# Reshaping a minibinder against PilI

Our target was the type IV pili signal transduction protein PilI, from Reinekea.

Target sequence: MSDRSPILILRELEARIRAKVVGLPEQEKISETWSGIGFRMGQHYFVSSMAEVTELLRVPAHTRLPNVKPWVLGVSNIRGRLIPIIDLNSFFAYDSTEPIRSRRILVIDHQGQPDGLVVDGVEGMQYFVADSFNEVVPELPDELKPFIVGHFVKDRKVWSRFSMKTLGDHEQFQEVAV

Starting minibinder sequence: SDDENLTEEEIREKVIEGYEELKKQGVPLRTAFLYLGGVFNKKFPRIDLKKVEKWIEEYLKERGEQ

Folding the sequences together gives this model.
């Protein structure tokens, strides 16, 4: 299979890392590892569970649609599937000055509905000590807070855990027509 | 052209036919709204996404689906 998506490659790498850790002596096996896909919106760092993100892609060509919410960019054919393309910064009314060329798409699939979420950048697979998770929602724009379940601190950064399930369940996210 | 002469009812029929084809292909409802709304508005500017949504929703309600 030569047409594997980047997210499938990352999942294979994660599995090999986990297998290697399981083979080690149990002397420091107290801490569990939590892993996710890191991404940015503006100057804020986020991470979402690997289970919630199916693909990582460059932003594809898409056609503007009339009379949709301004955060709906269009629909794109991604490997034979029609997928809505959503500007996540615009959905949160967040004005980003990040370079357009750094933008990527996180593909999520919520209850059979795929959506491509445009973010300012992808930070790859991120690993955290699970017990270091803090349920306090960090300082963020108010629009983002309902989707944040807590955070990790690593590499001098606050990594806010973004729930794609909460996004997919959100009524305003589901209402695409003006 | 022939397309400019279509009645709103005729356009509605074509939207419903398009929806049934997308449904057979496994396209979810919200994606079908966006795709058909775009396709039909480009060809018939007076037909917007809200109208396409309404027609499909009425069609599904009439059939006891959704």
């Amino acid at each position: 299979m030569s047409d594997r998506s980047p997210i499938l490659i990352l999942r294979e790498l994660e599995a090999r890392i986990r297998a290697k850790v399981v083979g080690l002596p149990e002397q420091e096996k107290i801490s569990e590892t939590w892993s996710g896909i890191g991404f940015r919106m503006g100057q804020h760092y986020f991470v979402s569970s690997m289970a919630e993100v199916t693909e990582l892609l460059r932003v594809p060509a898409h056609t503007r649609l009339p009379n949709v919410k301004p955060w709906v960019l269009g629909v794109s054919n991604i490997r034979g599937r029609l997928i809505p393309i959503i500007d996540l910064n615009s959905f949160f009314a967040y004005d980003s000055t990040e370079p357009i060329r750094s933008r990527r798409i996180l593909v999520i699939d919520h209850q059979g509905q795929p959506d491509g979420l445009v973010v300012d950048g992808v930070e790859g697979m991120q690993y955290f000590v699970a017990d270091s998770f803090n349920e306090v929602v960090p300082e963020l724009p108010d629009e983002l807070k309902p989707f944040i379940v807590g955070h990790f601190v690593k590499d001098r950064k606050v990594w806010s855990r973004f729930s794609m399930k909460t996004l997919g369940d959100h009524e305003q996210f589901q209402e695409v027509a003006v | 052209s022939d397309d400019e002469n279509l009645t709103e009812e005729e356009i509605r029929e074509k939207v419903i036919e398009g929806y049934e084809e997308l449904k057979k292909q496994g396209v979810p409802l919200r994606t079908a709204f966006l795709y058909l709304g775009g396709v039909f508005n480009k060809k018939f500017p007076r037909i917007d996404l809200k109208k396409v949504e309404k027609w499909i929703e009425e069609y599904l309600k009439e059939r006891g689906e959704q």

Every structure and binding outcome here came from computation, not from experiment.

## The start of helix 3

We began with Asp48→Tyr, in a binder loop. Predicted affinity for this variant stayed about the same. Neither it nor the starting design could be placed reliably on the target, so we had no contacts to compare, and Asp48 stayed.

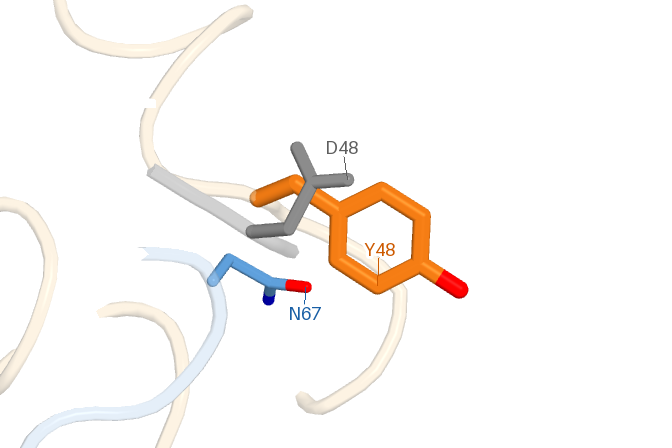
Asp48→Tyr beside target Asn67, with the old side chain in gray, the new one in orange and the target in blue. Dashes in these pictures mark polar contacts in a single prediction; a bond that most other predictions lack is treated as absent in the text.

Next door, in helix 3, there was reason to expect that Leu49→Ile made binding stronger. The binder now had a credible position, with Ile49 against target Ala177. Both side chains are hydrophobic, so isoleucine's branching nearer the backbone may simply have fitted better. This became the best design so far.

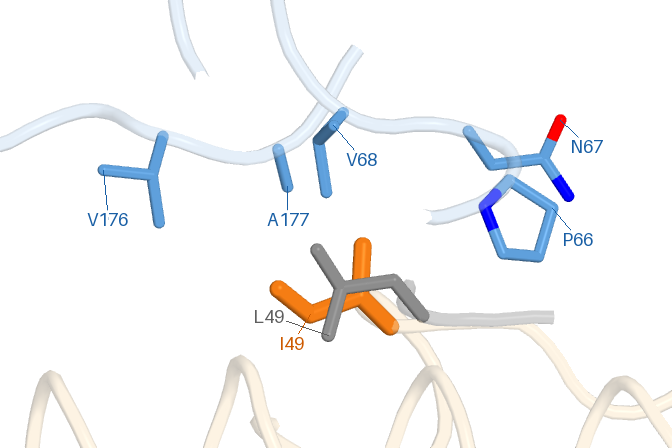
Leu49→Ile with target Pro66, Asn67, Val68, Val176 and Ala177.

## Along helix 2

With Gly37→Ala, the binder was predicted to grip the target better. Glycine had made no lasting contact, while alanine grazed target Leu65 and may also have steadied the helix. Binder Asp48 gained a hydrogen bond to target Asn67, and binder Arg30 exchanged one to the target's Phe173 backbone for one to Gln174. We carried Ala37 forward.

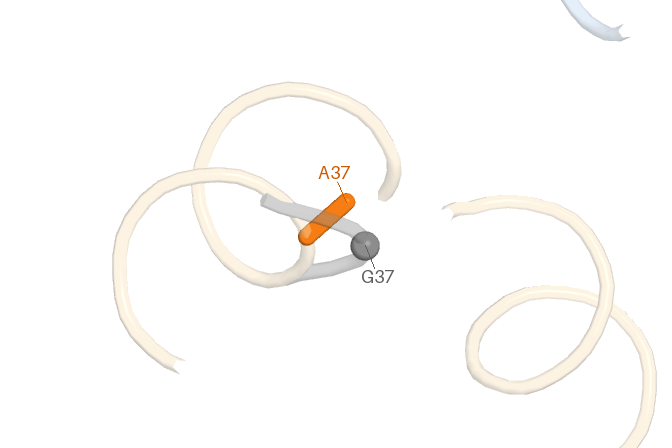
Gly37→Ala, with no target residue near enough to draw.

Then came Arg30→His + Leu34→Val. The predicted consequence was greatly weakened binding. Binder Arg30 had formed a salt bridge with target Asp115, and binder Leu34 had nestled among target Leu65, Val72, Val75, Pro84 and Val176. With both replaced, the binder had no dependable placement. We could not apportion the blame, and neither substitution was kept.

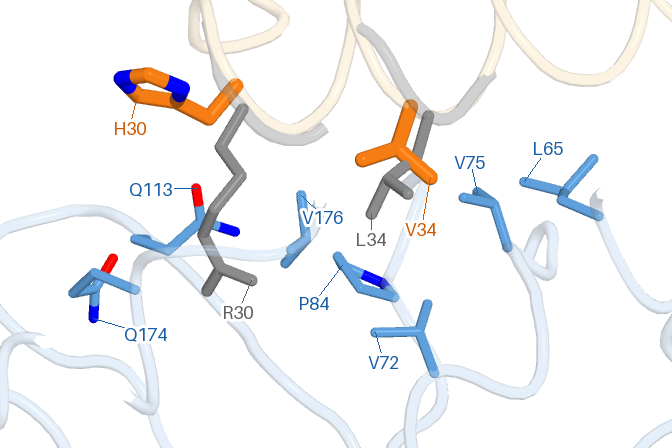
Arg30→His + Leu34→Val laid onto the earlier design's pose, with target Leu65, Val72, Val75, Pro84, Gln113, Gln174 and Val176.

The model suggested that Lys42→Tyr left affinity far lower than before. Binder Lys42 had no persistent partner on the target, yet with an aromatic ring in place of its charge, the whole arrangement became uncertain. The contacts did not explain this, and lysine remained.

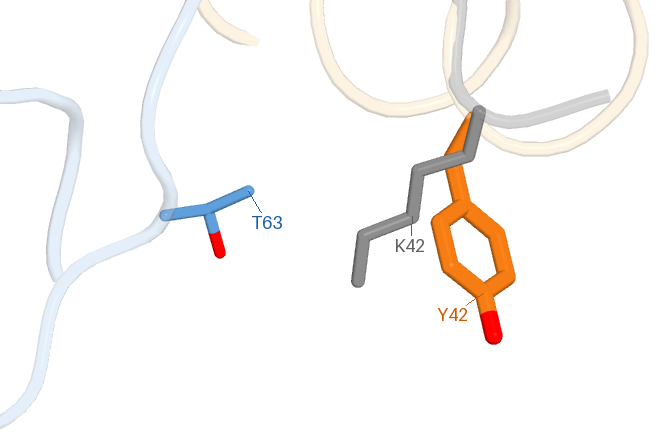
Lys42→Tyr beside target Thr63.

Against the best design so far, Leu34→Thr sharply lowered predicted affinity. Again the binder lacked a well-defined position. Threonine is shorter than leucine and carries a hydroxyl, so it probably underfilled the hydrophobic patch around target Val72, Val75 and Pro84 while bringing a polar group into it. We kept leucine.

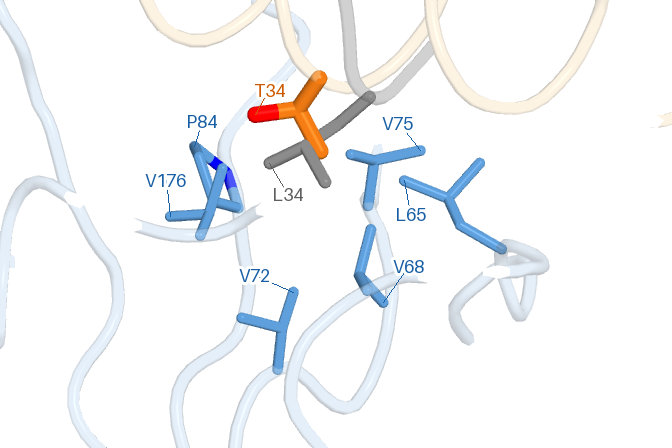
Leu34→Thr among target Leu65, Val68, Val72, Val75, Pro84 and Val176.

## The flanks of the interface

Predicted affinity for the Pro28→Lys + Glu53→Met variant went up. In the loop before helix 2, proline had rested on target Gln113, and lysine reached Gly112 as well. In helix 3, glutamate had brushed target Val176 and Ala177, while methionine brushed only Ala177.

Elsewhere, binder Arg30 traded its earlier bond with target Gln174 for hydrogen bonds to the backbone of Phe173 and Gln174, and binder Val27 lost contact with target Leu82. The broader loop contact may have helped, but neither substitution was tested alone. Both went forward.

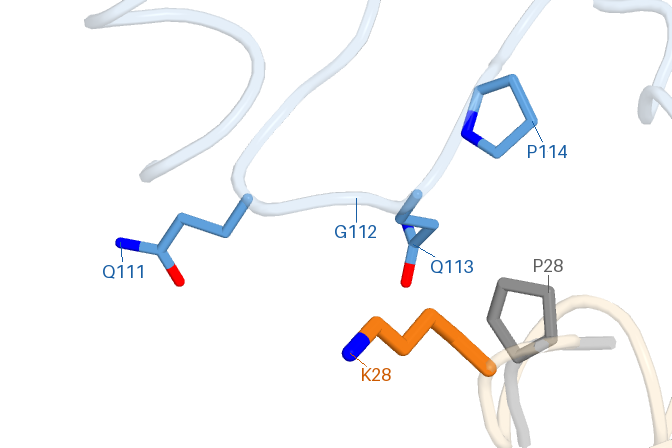
Pro28→Lys with target Gln111, Gly112, Gln113 and Pro114.

Over in helix 1, there was reason to expect that Leu22→Tyr made binding much weaker. Leucine had only skimmed target Leu82, whereas tyrosine pressed against it. Binder Val27 also regained that residue, and binder Tyr35 met target Val75. The added contacts did not account for the loss, though the larger ring might have strained the binder's own packing. Leu22 stayed.

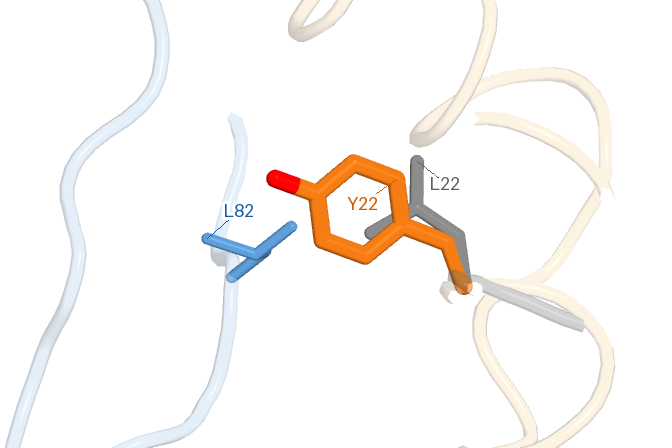
Leu22→Tyr beside target Leu82.

## Back to helix 2

With Arg30→Lys, the modelled grip on the target was far worse. Lysine preserved the salt bridge to target Asp115 and made a hydrogen bond to Gln174, and binder Thr31 gained one to target Gln113. But arginine's packing against target Gln174 and Val176 disappeared, along with its backbone hydrogen bonds. Positive charge alone apparently could not replace the broad, flat guanidinium group, and we retained arginine.

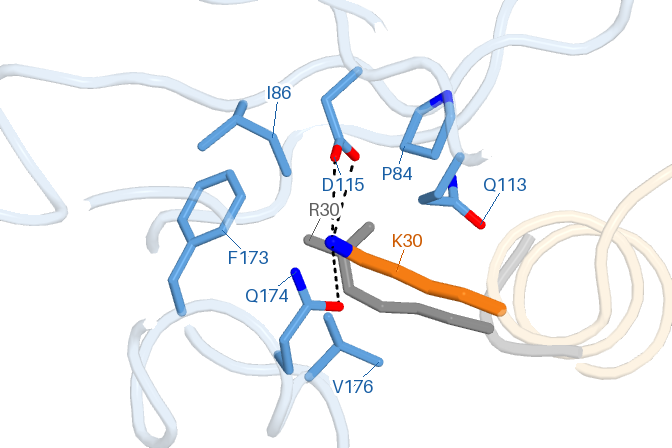
Arg30→Lys with target Pro84, Ile86, Gln113, Asp115, Phe173, Gln174 and Val176.

The computed consequence of Tyr35→Phe was roughly preserved binding. Either ring lay against target Leu82, which suggested that the hydroxyl added little to this hydrophobic contact. The best design so far kept its tyrosine.

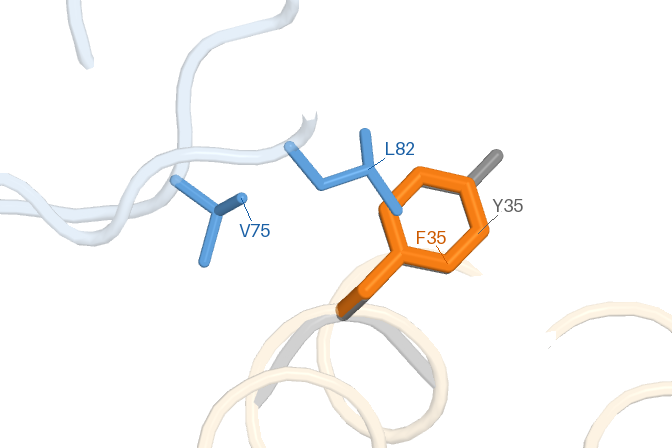
Tyr35→Phe with target Val75 and Leu82.

The model suggested that Leu34→Phe left affinity much lower than before. Leucine's seat in the target's hydrophobic patch gave way to no clear binding arrangement. Phenylalanine is hydrophobic too, but its rigid ring was probably too bulky. Together with the threonine result, this pointed to a site selective for size and shape, and Leu34 stayed.

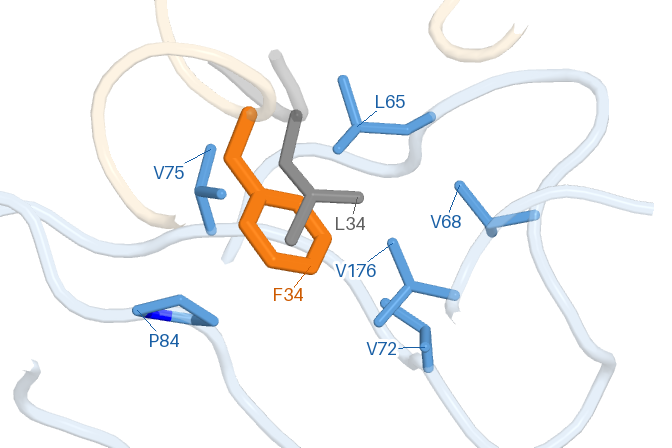
Leu34→Phe among target Leu65, Val68, Val72, Val75, Pro84 and Val176.

Relative to the best design so far, Arg30→Tyr greatly lowered predicted affinity. The binder could no longer be positioned with confidence. Tyrosine offers a flat surface and a hydroxyl, but no positive charge for target Asp115, and it presumably could not reproduce arginine's bonds to the target backbone. We set it aside.

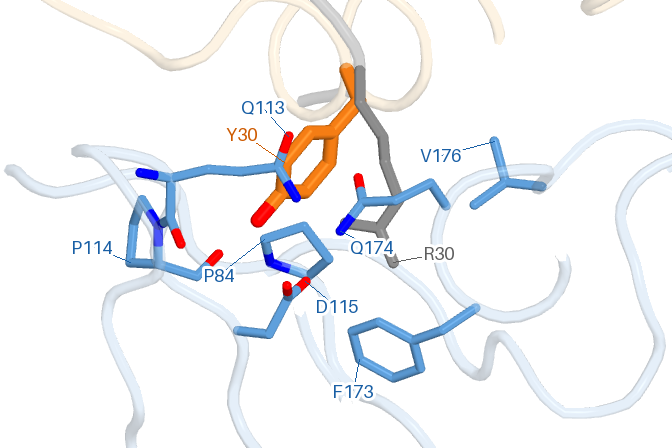
Arg30→Tyr laid onto the earlier design's pose, with target residues including Gln113, Asp115, Phe173 and Gln174.

Predicted affinity for the Asn41→Ser variant went down steeply. Binder Asn41 had leaned on target Pro66, which serine scarcely reached. Both side chains are polar, so the shorter reach was a plausible cause. Asparagine remained.

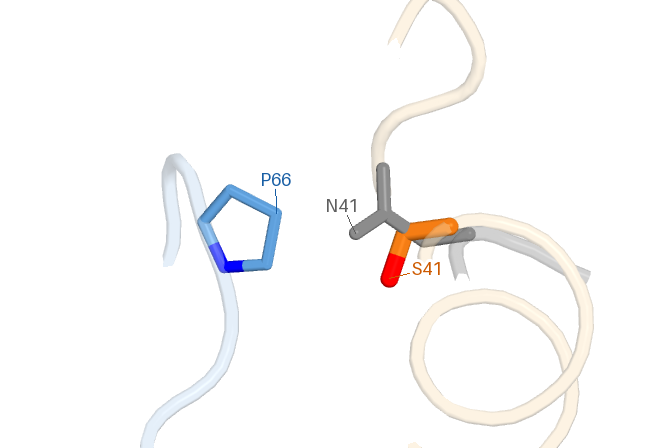
Asn41→Ser beside target Pro66.

There was reason to expect that Ala32→Ser made binding stronger. Neither side chain touched the target consistently, but binder Val27 settled back against target Leu82. Any benefit was therefore probably indirect, perhaps a small shift in the neighboring loop. Ser32 joined the best design so far.

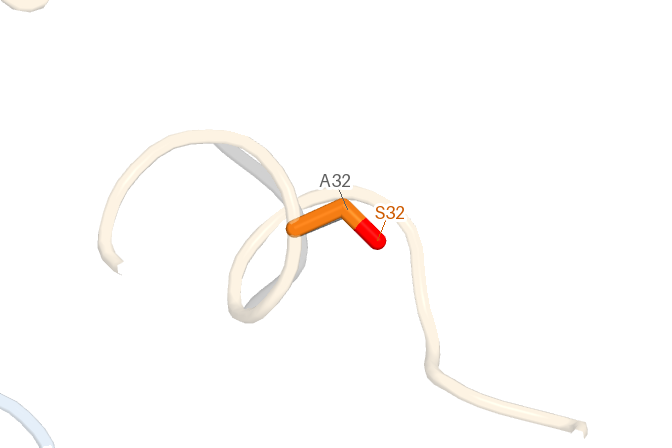
Ala32→Ser, with no target residue near enough to draw.

## Helix 3 and the tail

With Lys61→Ala, in helix 3, the binder was predicted to hold the target less well. Neither residue had a steady partner across the interface, so the contacts offered no explanation. We kept lysine.

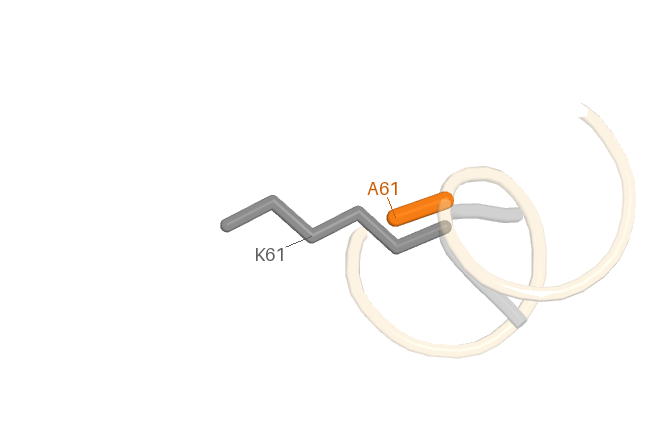
Lys61→Ala, with no target residue within drawing range.

In the binder's tail, the predicted consequence of Glu65→Lys was much weaker binding. This position made no regular target contact with either charge. Binder Val27 lost target Leu82, while binder Thr31, Leu34 and Asp48 gained contacts with target Gln113, Leu65 and Asn67, respectively. That reshuffling gave no clear reason for so large a drop. Glu65 stayed.

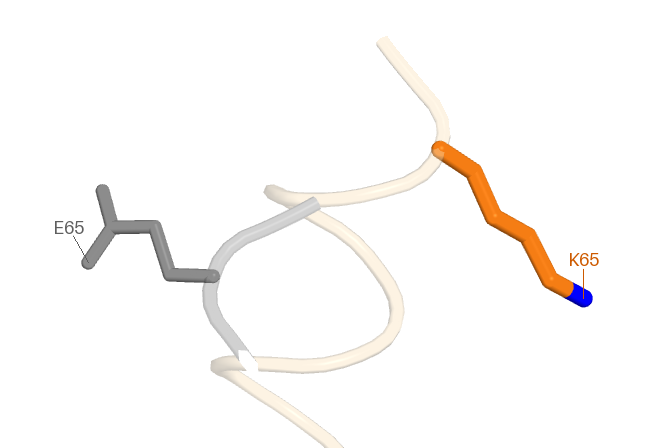
Glu65→Lys, with the old binder laid onto the new pose and no target residue close enough to show.

The model suggested that Ile49→Val left affinity far lower than before. Binder Ile49 had by now been lying against target Asn67, Val68 and Ala177. Valine, a carbon shorter, held the latter two but lost Asn67, although binder Asp48 gained packing there. Isoleucine's extra reach seemed to matter, and we retained it.

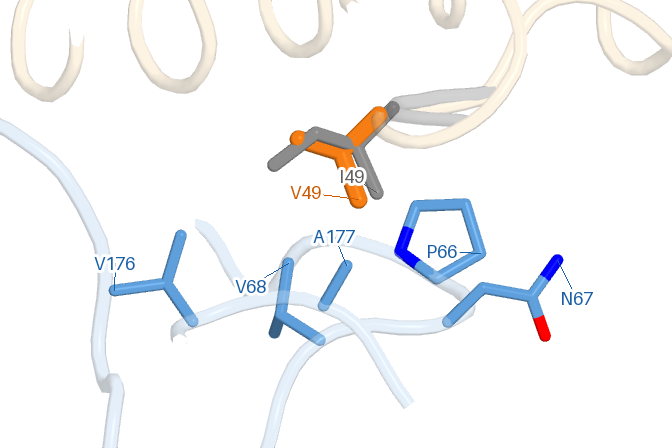
Ile49→Val with target Pro66, Asn67, Val68, Val176 and Ala177.

## The start of helix 2

Compared with the best design so far, Arg30→Ser lowered predicted affinity drastically. No trustworthy placement remained. Small, neutral serine could not form the salt bridge to target Asp115, and was probably too short to reach the backbone of target Phe173 and Gln174. Arginine stayed.

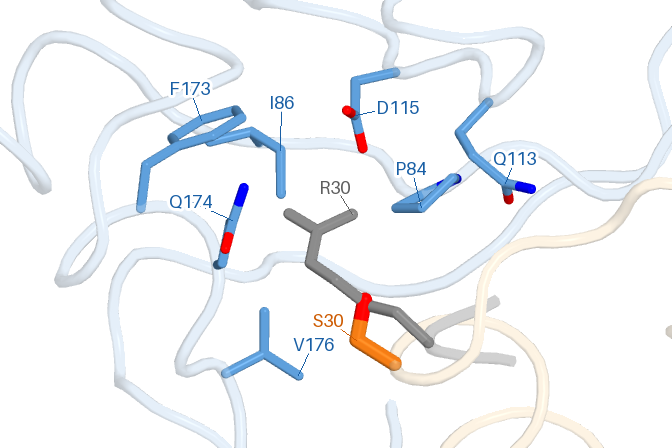
Arg30→Ser with target Pro84, Ile86, Gln113, Asp115, Phe173, Gln174 and Val176.

## The whole interface

The best design overall carried Pro28→Lys + Ala32→Ser + Gly37→Ala + Leu49→Ile + Glu53→Met. It was predicted to bind far better than the start, through a confidently modelled interface.

Final sequence: SDDENLTEEEIREKVIEGYEELKKQGVKLRTSFLYLAGVFNKKFPRIDIKKVMKWIEEYLKERGEQ

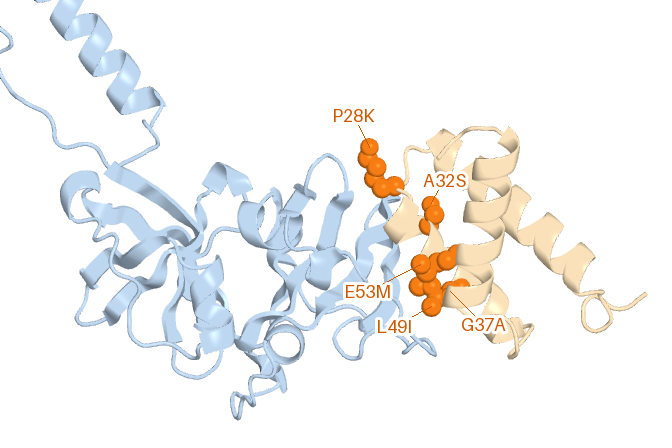
The final complex, with the target in pale blue, the binder in pale orange and side chains that differ from the start as orange spheres.

So what did PilI want from a binder? On helix 2, the predictions favored arginine at position 30, pairing with target Asp115 and bonding to the backbone of Phe173 and Gln174. They favored leucine at 34, a medium-sized hydrophobic side chain against target Val72, Val75, Pro84 and Val176. Asparagine at 41 reached target Pro66, and either tyrosine or phenylalanine at 35 served against target Leu82.

On helix 3, they favored isoleucine at 49, against target Asn67, Val68 and Ala177. On either side, binder Asp48 hydrogen-bonded to target Asn67, and binder Lys50 to the backbone of target Val178. The binder's Lys28 and Met53 were favored as a pair, and its Ser32 and Ala37 despite little or no direct contact.

The predictions argued against replacing binder Arg30, even with lysine, against a polar or bulky residue at 34, and against shortening 41 or 49. They also disfavored tyrosine at 22 or 42, alanine at 61 and lysine at 65. Extra contacts did not guarantee better predicted binding, and positions that never steadily touched the target were not necessarily free to change.